# A nanobody against an MBL fold metallo-hydrolase

The site on this MBL fold metallo-hydrolase from an Acidobacteriota bacterium mixes charged side chains with nonpolar helix surface and exposed loop backbone. A binder has to cover the greasy parts without leaving the polar groups among them short of partners. Every structure and binding outcome here is computed rather than measured.

Target sequence: MIVTGDIFNSTSYPLIDVRAGGSVRGEIAALNNILDKTVSWRQEGGTMIIPGHGRLSNEWEVTEYRDMMVIIRDRVQAMMSKGATLQQVLAAKVSADYDARFGSNSGPWTTAMFIEAVYTSLKE

Starting nanobody: EVQLVESGGGLVQAGGSLRLFCAASGFTVSDYYMAWLRQAPGKRREWVALISILGVISYADSVKDRFTISRDNAKNTVSLQMNSLKPEDTAIYFCARRIGGTFDLWGQGTQVTVSS

Predicted starting complex, target first:
Amino acid sequence: MIVTGDIFNSTSYPLIDVRAGGSVRGEIAALNNILDKTVSWRQEGGTMIIPGHGRLSNEWEVTEYRDMMVIIRDRVQAMMSKGATLQQVLAAKVSADYDARFGSNSGPWTTAMFIEAVYTSLKE
Amino acid sequence: EVQLVESGGGLVQAGGSLRLFCAASGFTVSDYYMAWLRQAPGKRREWVALISILGVISYADSVKDRFTISRDNAKNTVSLQMNSLKPEDTAIYFCARRIGGTFDLWGQGTQVTVSS
């Protein structure tokens, strides 16, 4: 059993606190480390992964989450390489295809806050 | 020494307005997520409003469109403008700093009482 805390959450974007040393690159690295430690267990249902929120998950859900993070990172990076501001990145809705599952427009960790954290961590 | 001090609480009639202030010392408010939370009698403390490092804002649904969080970087303060107040807004209001998903620094709180 692997407990992932806030690194993987089956129903929300990960909390990335740049001030506390978090980054989009660090999140992807942490997800890759989880996947490296996960035992594929087709006959017995795989290694159970306990997310910070939501139900128990398996290896392919973590793989989808990591791939989502890579895609969002690459979208934000591409806009920044052309000089986009945070406001321009937010307006482009770079995570829209994931927002129904992982996004929020209210609460203490919104989609906008998540995109801000991605943007800020890439600006370093 | 790091510190948060709230002010501006008081008694107000339903439908009225009140502005809360949070003065920070020992750190810069724009370097952190800053929040207002509240605790009504017999209830758990709940977050009310949050402002991020670059100014992205979120509100609890119960106060959305009535409350406005703002930050004055020159004065190193965070404010909460509360309009259209209801008796259910009666609570002790706290200013807090957030690091790593956790509120690690709190003020002493300021009482807001809304009379019907």

Numbering runs sequentially along each chain, not by an antibody scheme. At the start, the nanobody's CDR2 lies against target helix residues L86, A112, M113 and E116. Its CDR1 and CDR3 reach target D17, R19 and A20, and the target loop from G107 to W109 meets nanobody Y33, W47, L50, S58 and R98. Each candidate mutates the template, the best nanobody so far.

Candidate 1. Variant V56->I + I57->A + G101->R is predicted to behave as a compromised binder. In the template, V56 of CDR2 rests on target A112, M113 and E116, while I57 and CDR3's G101 only graze the target. The variant has no reliable pose, so no mutation can be singled out.

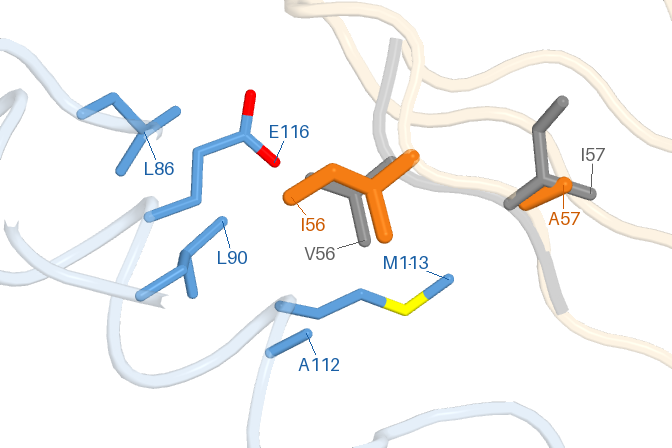
V56->I and I57->A near target A112, M113 and E116, with old side chains gray, new ones orange and target residues blue. Here and below, any dashes link polar atoms that lie close in one sampled model; only those that persist from model to model count as bonds in the text.

Candidate 2. Compared with the template, S52->T + V56->I + I99->L shows a predicted loss of affinity. S52 in CDR2 hydrogen-bonds to target E116, and I99 in CDR3 leans on target A20. All three mutations are conservative, yet the complex cannot be modelled with confidence, and the old contacts do not say why.

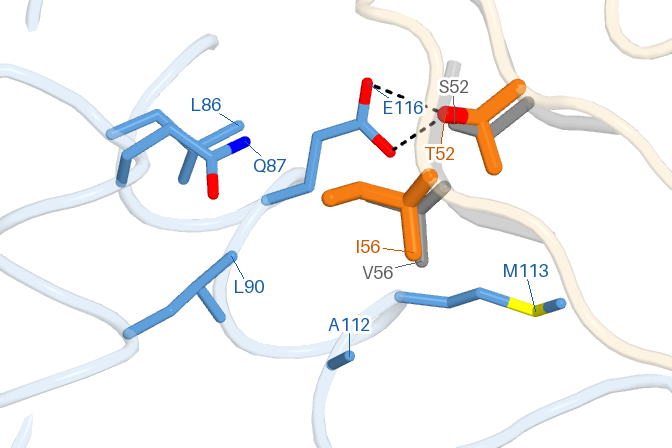
S52->T and V56->I beside target A112, M113 and E116.

Candidate 3. The I53->H + Y59->R + R98->K variant is expected to bind less strongly than the template. I53 and Y59 of CDR2 are peripheral, but R98 of CDR3 hydrogen-bonds to the backbone of target P108. The shorter lysine may reach it poorly, though the pose is too uncertain to tell.

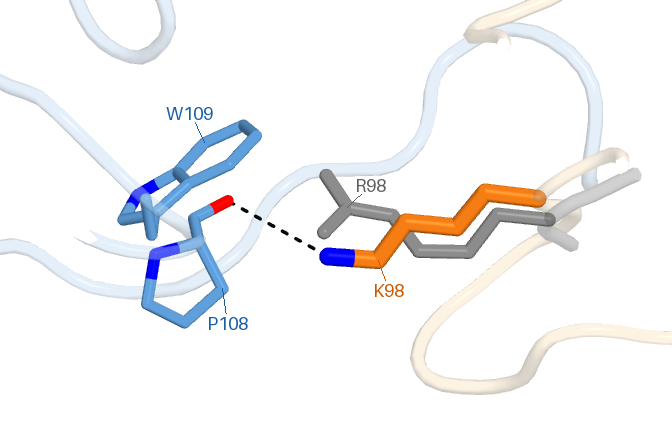
R98->K near target P108 and W109.

Candidate 4. Variant I53->P + I99->L + G101->R behaves as a greatly improved binder in the prediction. Where glycine offered no side chain, R101 lies against target L15 and D6 and forms a salt bridge with D6. Arginine suits this spot, with a hydrocarbon stem for the leucine and a positive tip for the aspartate. L99 keeps target A20 and adds R19, which nanobody D31 releases, while P53 remains marginal. The salt bridge is a plausible source of the gain, but it is not isolated. All three mutations enter the template.

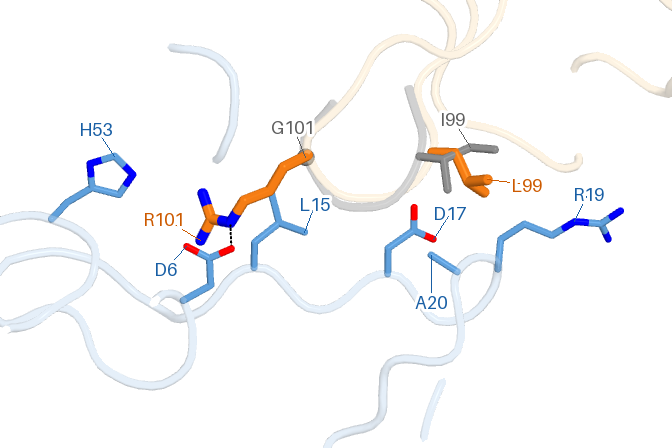
I99->L and G101->R among target D6, L15, D17, R19 and A20.

Candidate 5. Against this template, S52->T + V56->I + Y59->H shows a computed gain in affinity. T52 keeps the hydrogen bond to target E116 and, with an extra methyl group, also presses against M113 and E116. I56 covers target A112 and E116, and H59 only brushes G107. Nearby, nanobody Y33 trades target M113 for D17, and L50 leaves P108. A snugger fit to the helix may explain the gain, and all three are carried forward. The mutations at 52 and 56 also appeared in candidate 2, so their context evidently matters.

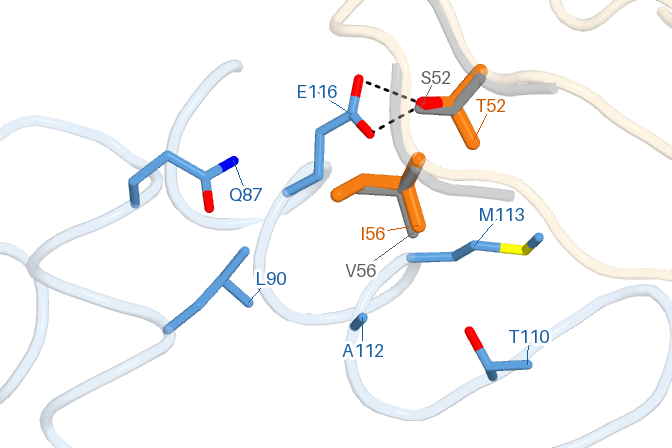
S52->T and V56->I beside target T110, A112, M113 and E116.

Candidate 6. The Y32->P + P53->I + L54->Y variant is predicted to bind far less strongly than the template. Y32 of CDR1 both lies along target R19 and hydrogen-bonds to it, whereas P32 makes no lasting contact. Y54 preserves the leucine's contacts with target L86 and E116. R19 gains nanobody I53 and the D31 backbone but loses L99, and Y33 shifts from target D17 to E116. Losing the tyrosine at 32 is a likely cost, though not a proven one.

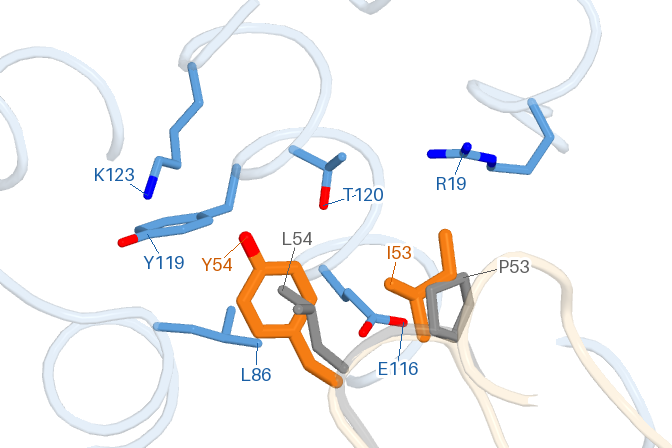
P53->I and L54->Y with target R19, L86, E116 and Y119.

Candidate 7. Variant I57->P is modelled as a compromised binder. Both residues only skim target M113, and nanobody D61 even gains a hydrogen bond to target S106. The contacts do not explain the loss; proline may strain the CDR2 backbone here.

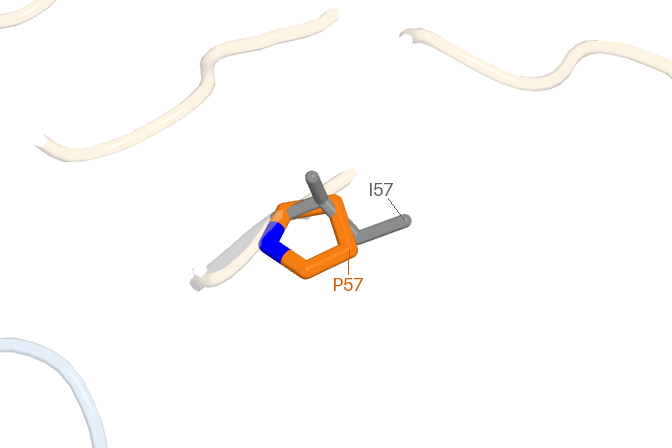
I57->P, with no target residue close enough to draw.

Candidate 8. Relative to the template, Y33->A + P53->S + R101->N shows a large predicted loss of affinity. Alanine gives up the contacts that the Y33 ring in CDR1 makes with target D17 and W109. N101 hydrogen-bonds to target D6 but loses the salt bridge and the contact with L15, while S53 stays peripheral. Either truncation, at 33 or 101, could account for the drop.

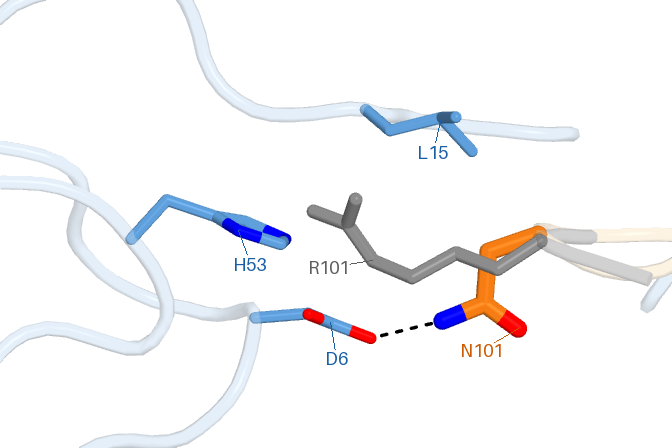
R101->N near target D6 and L15.

Candidate 9. The I57->A variant is expected to bind about as strongly as the template, which stays unchanged. Alanine grazes target M113 just as isoleucine does. The side chain seems dispensable, which supports a backbone explanation for the proline result.

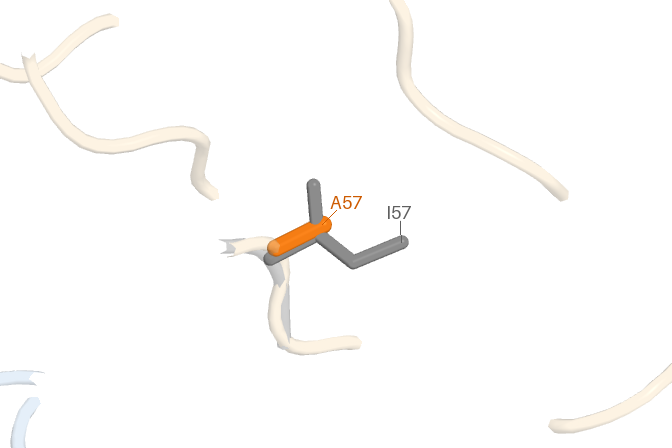
I57->A, with no target residue within drawing range.

Candidate 10. Variant F103->Y is computed to behave as an improved binder and becomes the template. Neither residue at this CDR3 position holds a steady contact with the target, so the contacts leave the gain unexplained. The added hydroxyl might help support the loop's shape.

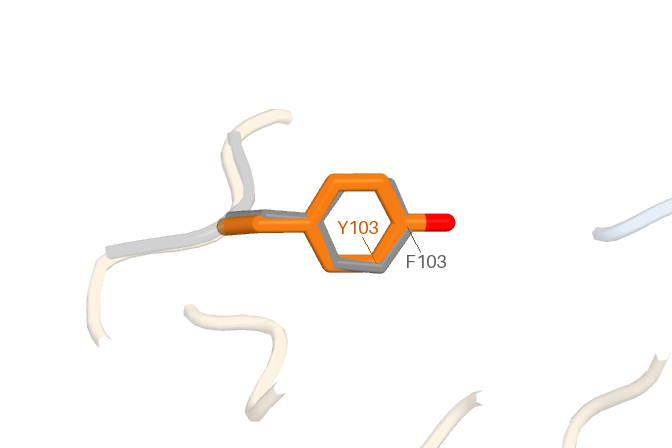
F103->Y, with no target residue near enough to show.

Candidate 11. In comparison to the template, Y33->T + T52->V + I56->V shows a large modelled loss of affinity. Valine matches the shape of T52 but lacks the hydroxyl that bonds to target E116. Threonine removes the ring that meets target D17 and W109, and V56 offers the helix less bulk. With no trustworthy pose, these remain possible causes.

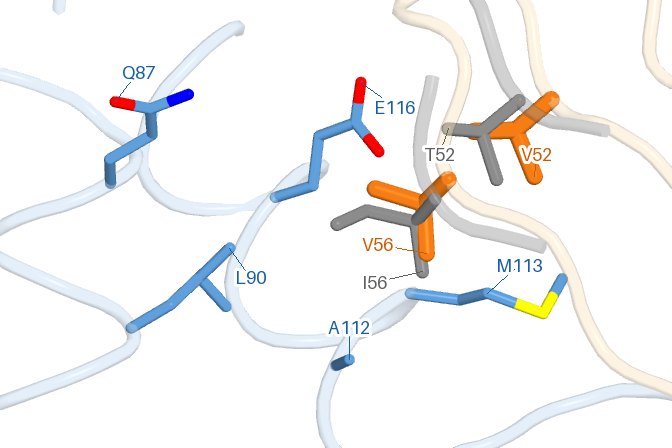
T52->V and I56->V beside target A112, M113 and E116.

Candidate 12. The Y32->I + Y33->W + I56->L variant is predicted to bind much less strongly than the template. Isoleucine cannot supply the side-chain hydrogen bond to target R19, tryptophan may crowd the space by D17 and W109, and leucine branches differently over the helix. The placement is again uncertain, and the effects cannot be separated.

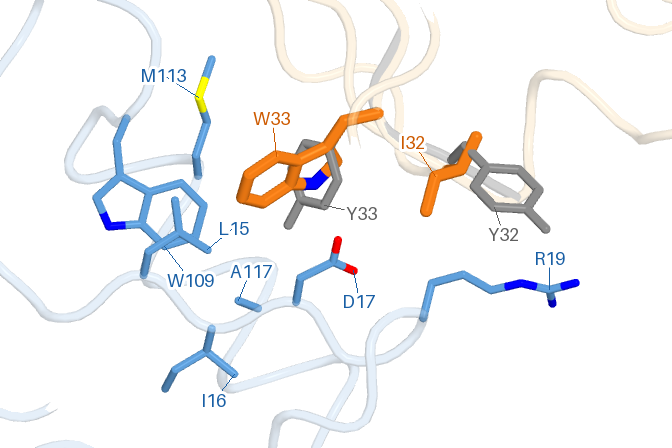
Y32->I and Y33->W, with the variant laid onto the earlier design's pose, near target D17, R19, W109 and M113.

Candidate 13. Variant T52->S + P53->I + R101->G is predicted to be a badly compromised binder. These reversions keep the hydrogen bond from 52 to target E116 but lose the threonine's packing, along with the arginine's hold on D6 and L15. Nanobody Y33 returns from target D17 to M113, and L50 regains P108. The result supports the three template residues as a group.

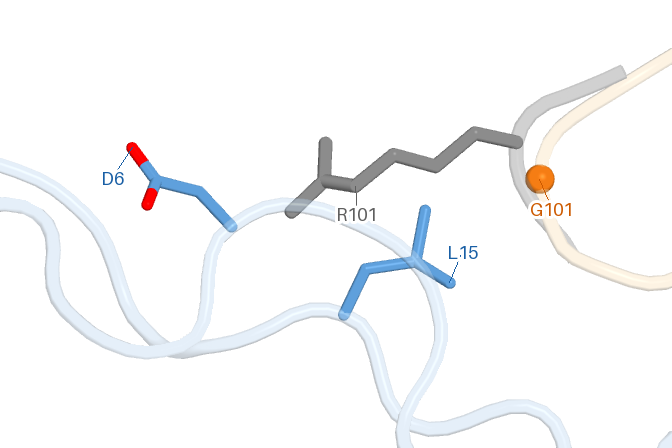
R101->G near target D6 and L15.

Candidate 14. Next to the template, P53->Q shows a computed loss of affinity. Glutamine comes near target D17, R19 and E116 without engaging them, and nanobody Y33 loses D17. Since proline itself hardly touches the target, its value probably lies in shaping CDR2.

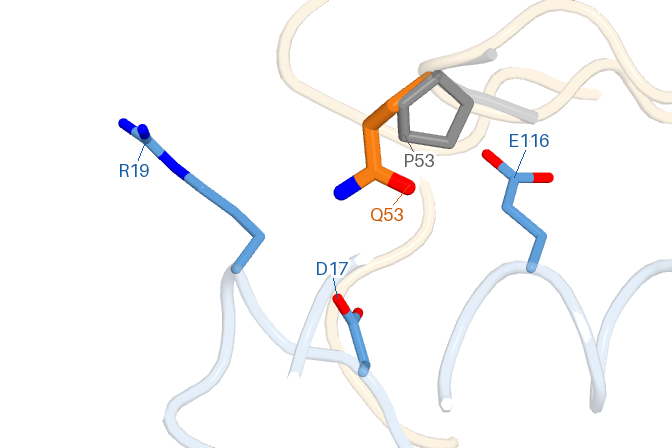
P53->Q near target D17, R19 and E116.

Candidate 15. The T52->N variant is expected to bind far less strongly than the template, and its pose is unreliable. Asparagine can donate a hydrogen bond, but its longer, planar group may not fit where threonine meets target M113 and E116. Polarity alone appears insufficient.

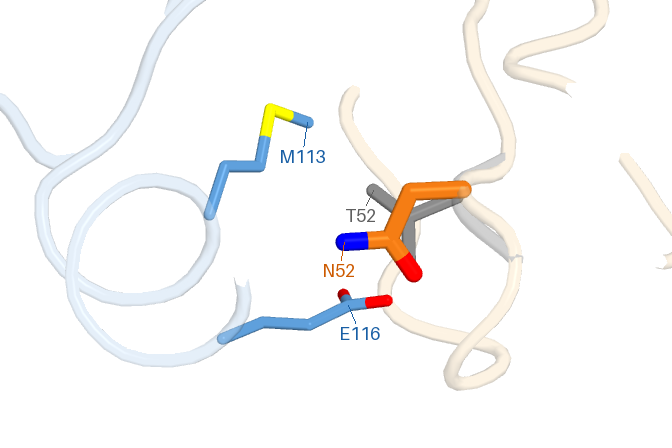
T52->N, with the variant laid onto the earlier design's pose, beside target M113 and E116.

Candidate 16. Variant R98->Y behaves in the model as a severely compromised binder, with no dependable placement. Arginine reaches the backbone of target P108 with a long, flexible hydrogen-bond donor. A rigid ring probably cannot reproduce that geometry, and the lysine-bearing candidate also fared worse.

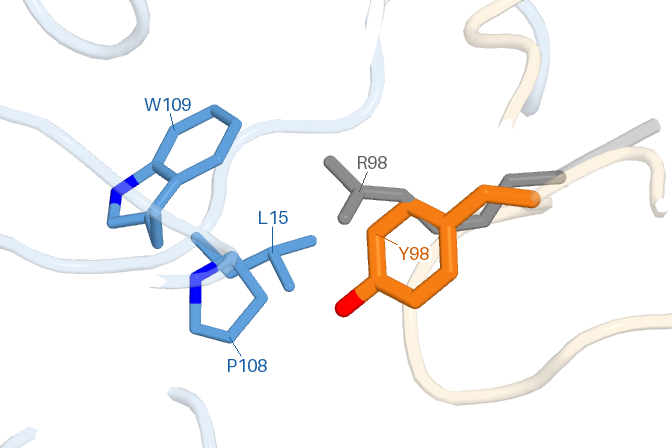
R98->Y near target L15, P108 and W109.

The best design is candidate 10, carrying S52->T + I53->P + V56->I + Y59->H + I99->L + G101->R + F103->Y. Its interface is modelled confidently, and it is predicted to bind far better than the starting nanobody.

Final nanobody: EVQLVESGGGLVQAGGSLRLFCAASGFTVSDYYMAWLRQAPGKRREWVALITPLGIISHADSVKDRFTISRDNAKNTVSLQMNSLKPEDTAIYFCARRLGRTYDLWGQGTQVTVSS

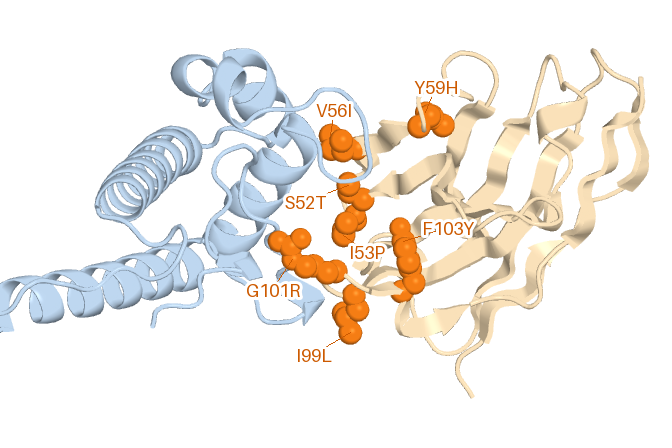
The whole final complex, with the target pale blue, the nanobody pale orange and side chains that differ from the start as orange spheres.

The predictions favor a compact hydroxyl side chain at nanobody position 52, preferably threonine, for target E116, with L50, L54 and I56 covering the helical surface around it. In CDR3 they favor R98 for the target P108 backbone, L99 over R19 and A20, and R101 across L15 to D6. In CDR1 they favor tyrosines at 32, for target R19, and at 33, for D17 and W109. The support for positions 32, 33, 56, 99 and 101 comes only from combined mutations. Nanobody W47, S58 and G100 also hold the target's loops but are untested.

At and beyond the interface's edge, the predictions favor P53 and Y103 and tolerate alanine at 57. They argue against asparagine at 52, glutamine at 53, proline at 57 and tyrosine at 98 and, less directly, against replacing the CDR1 tyrosines or shortening R101.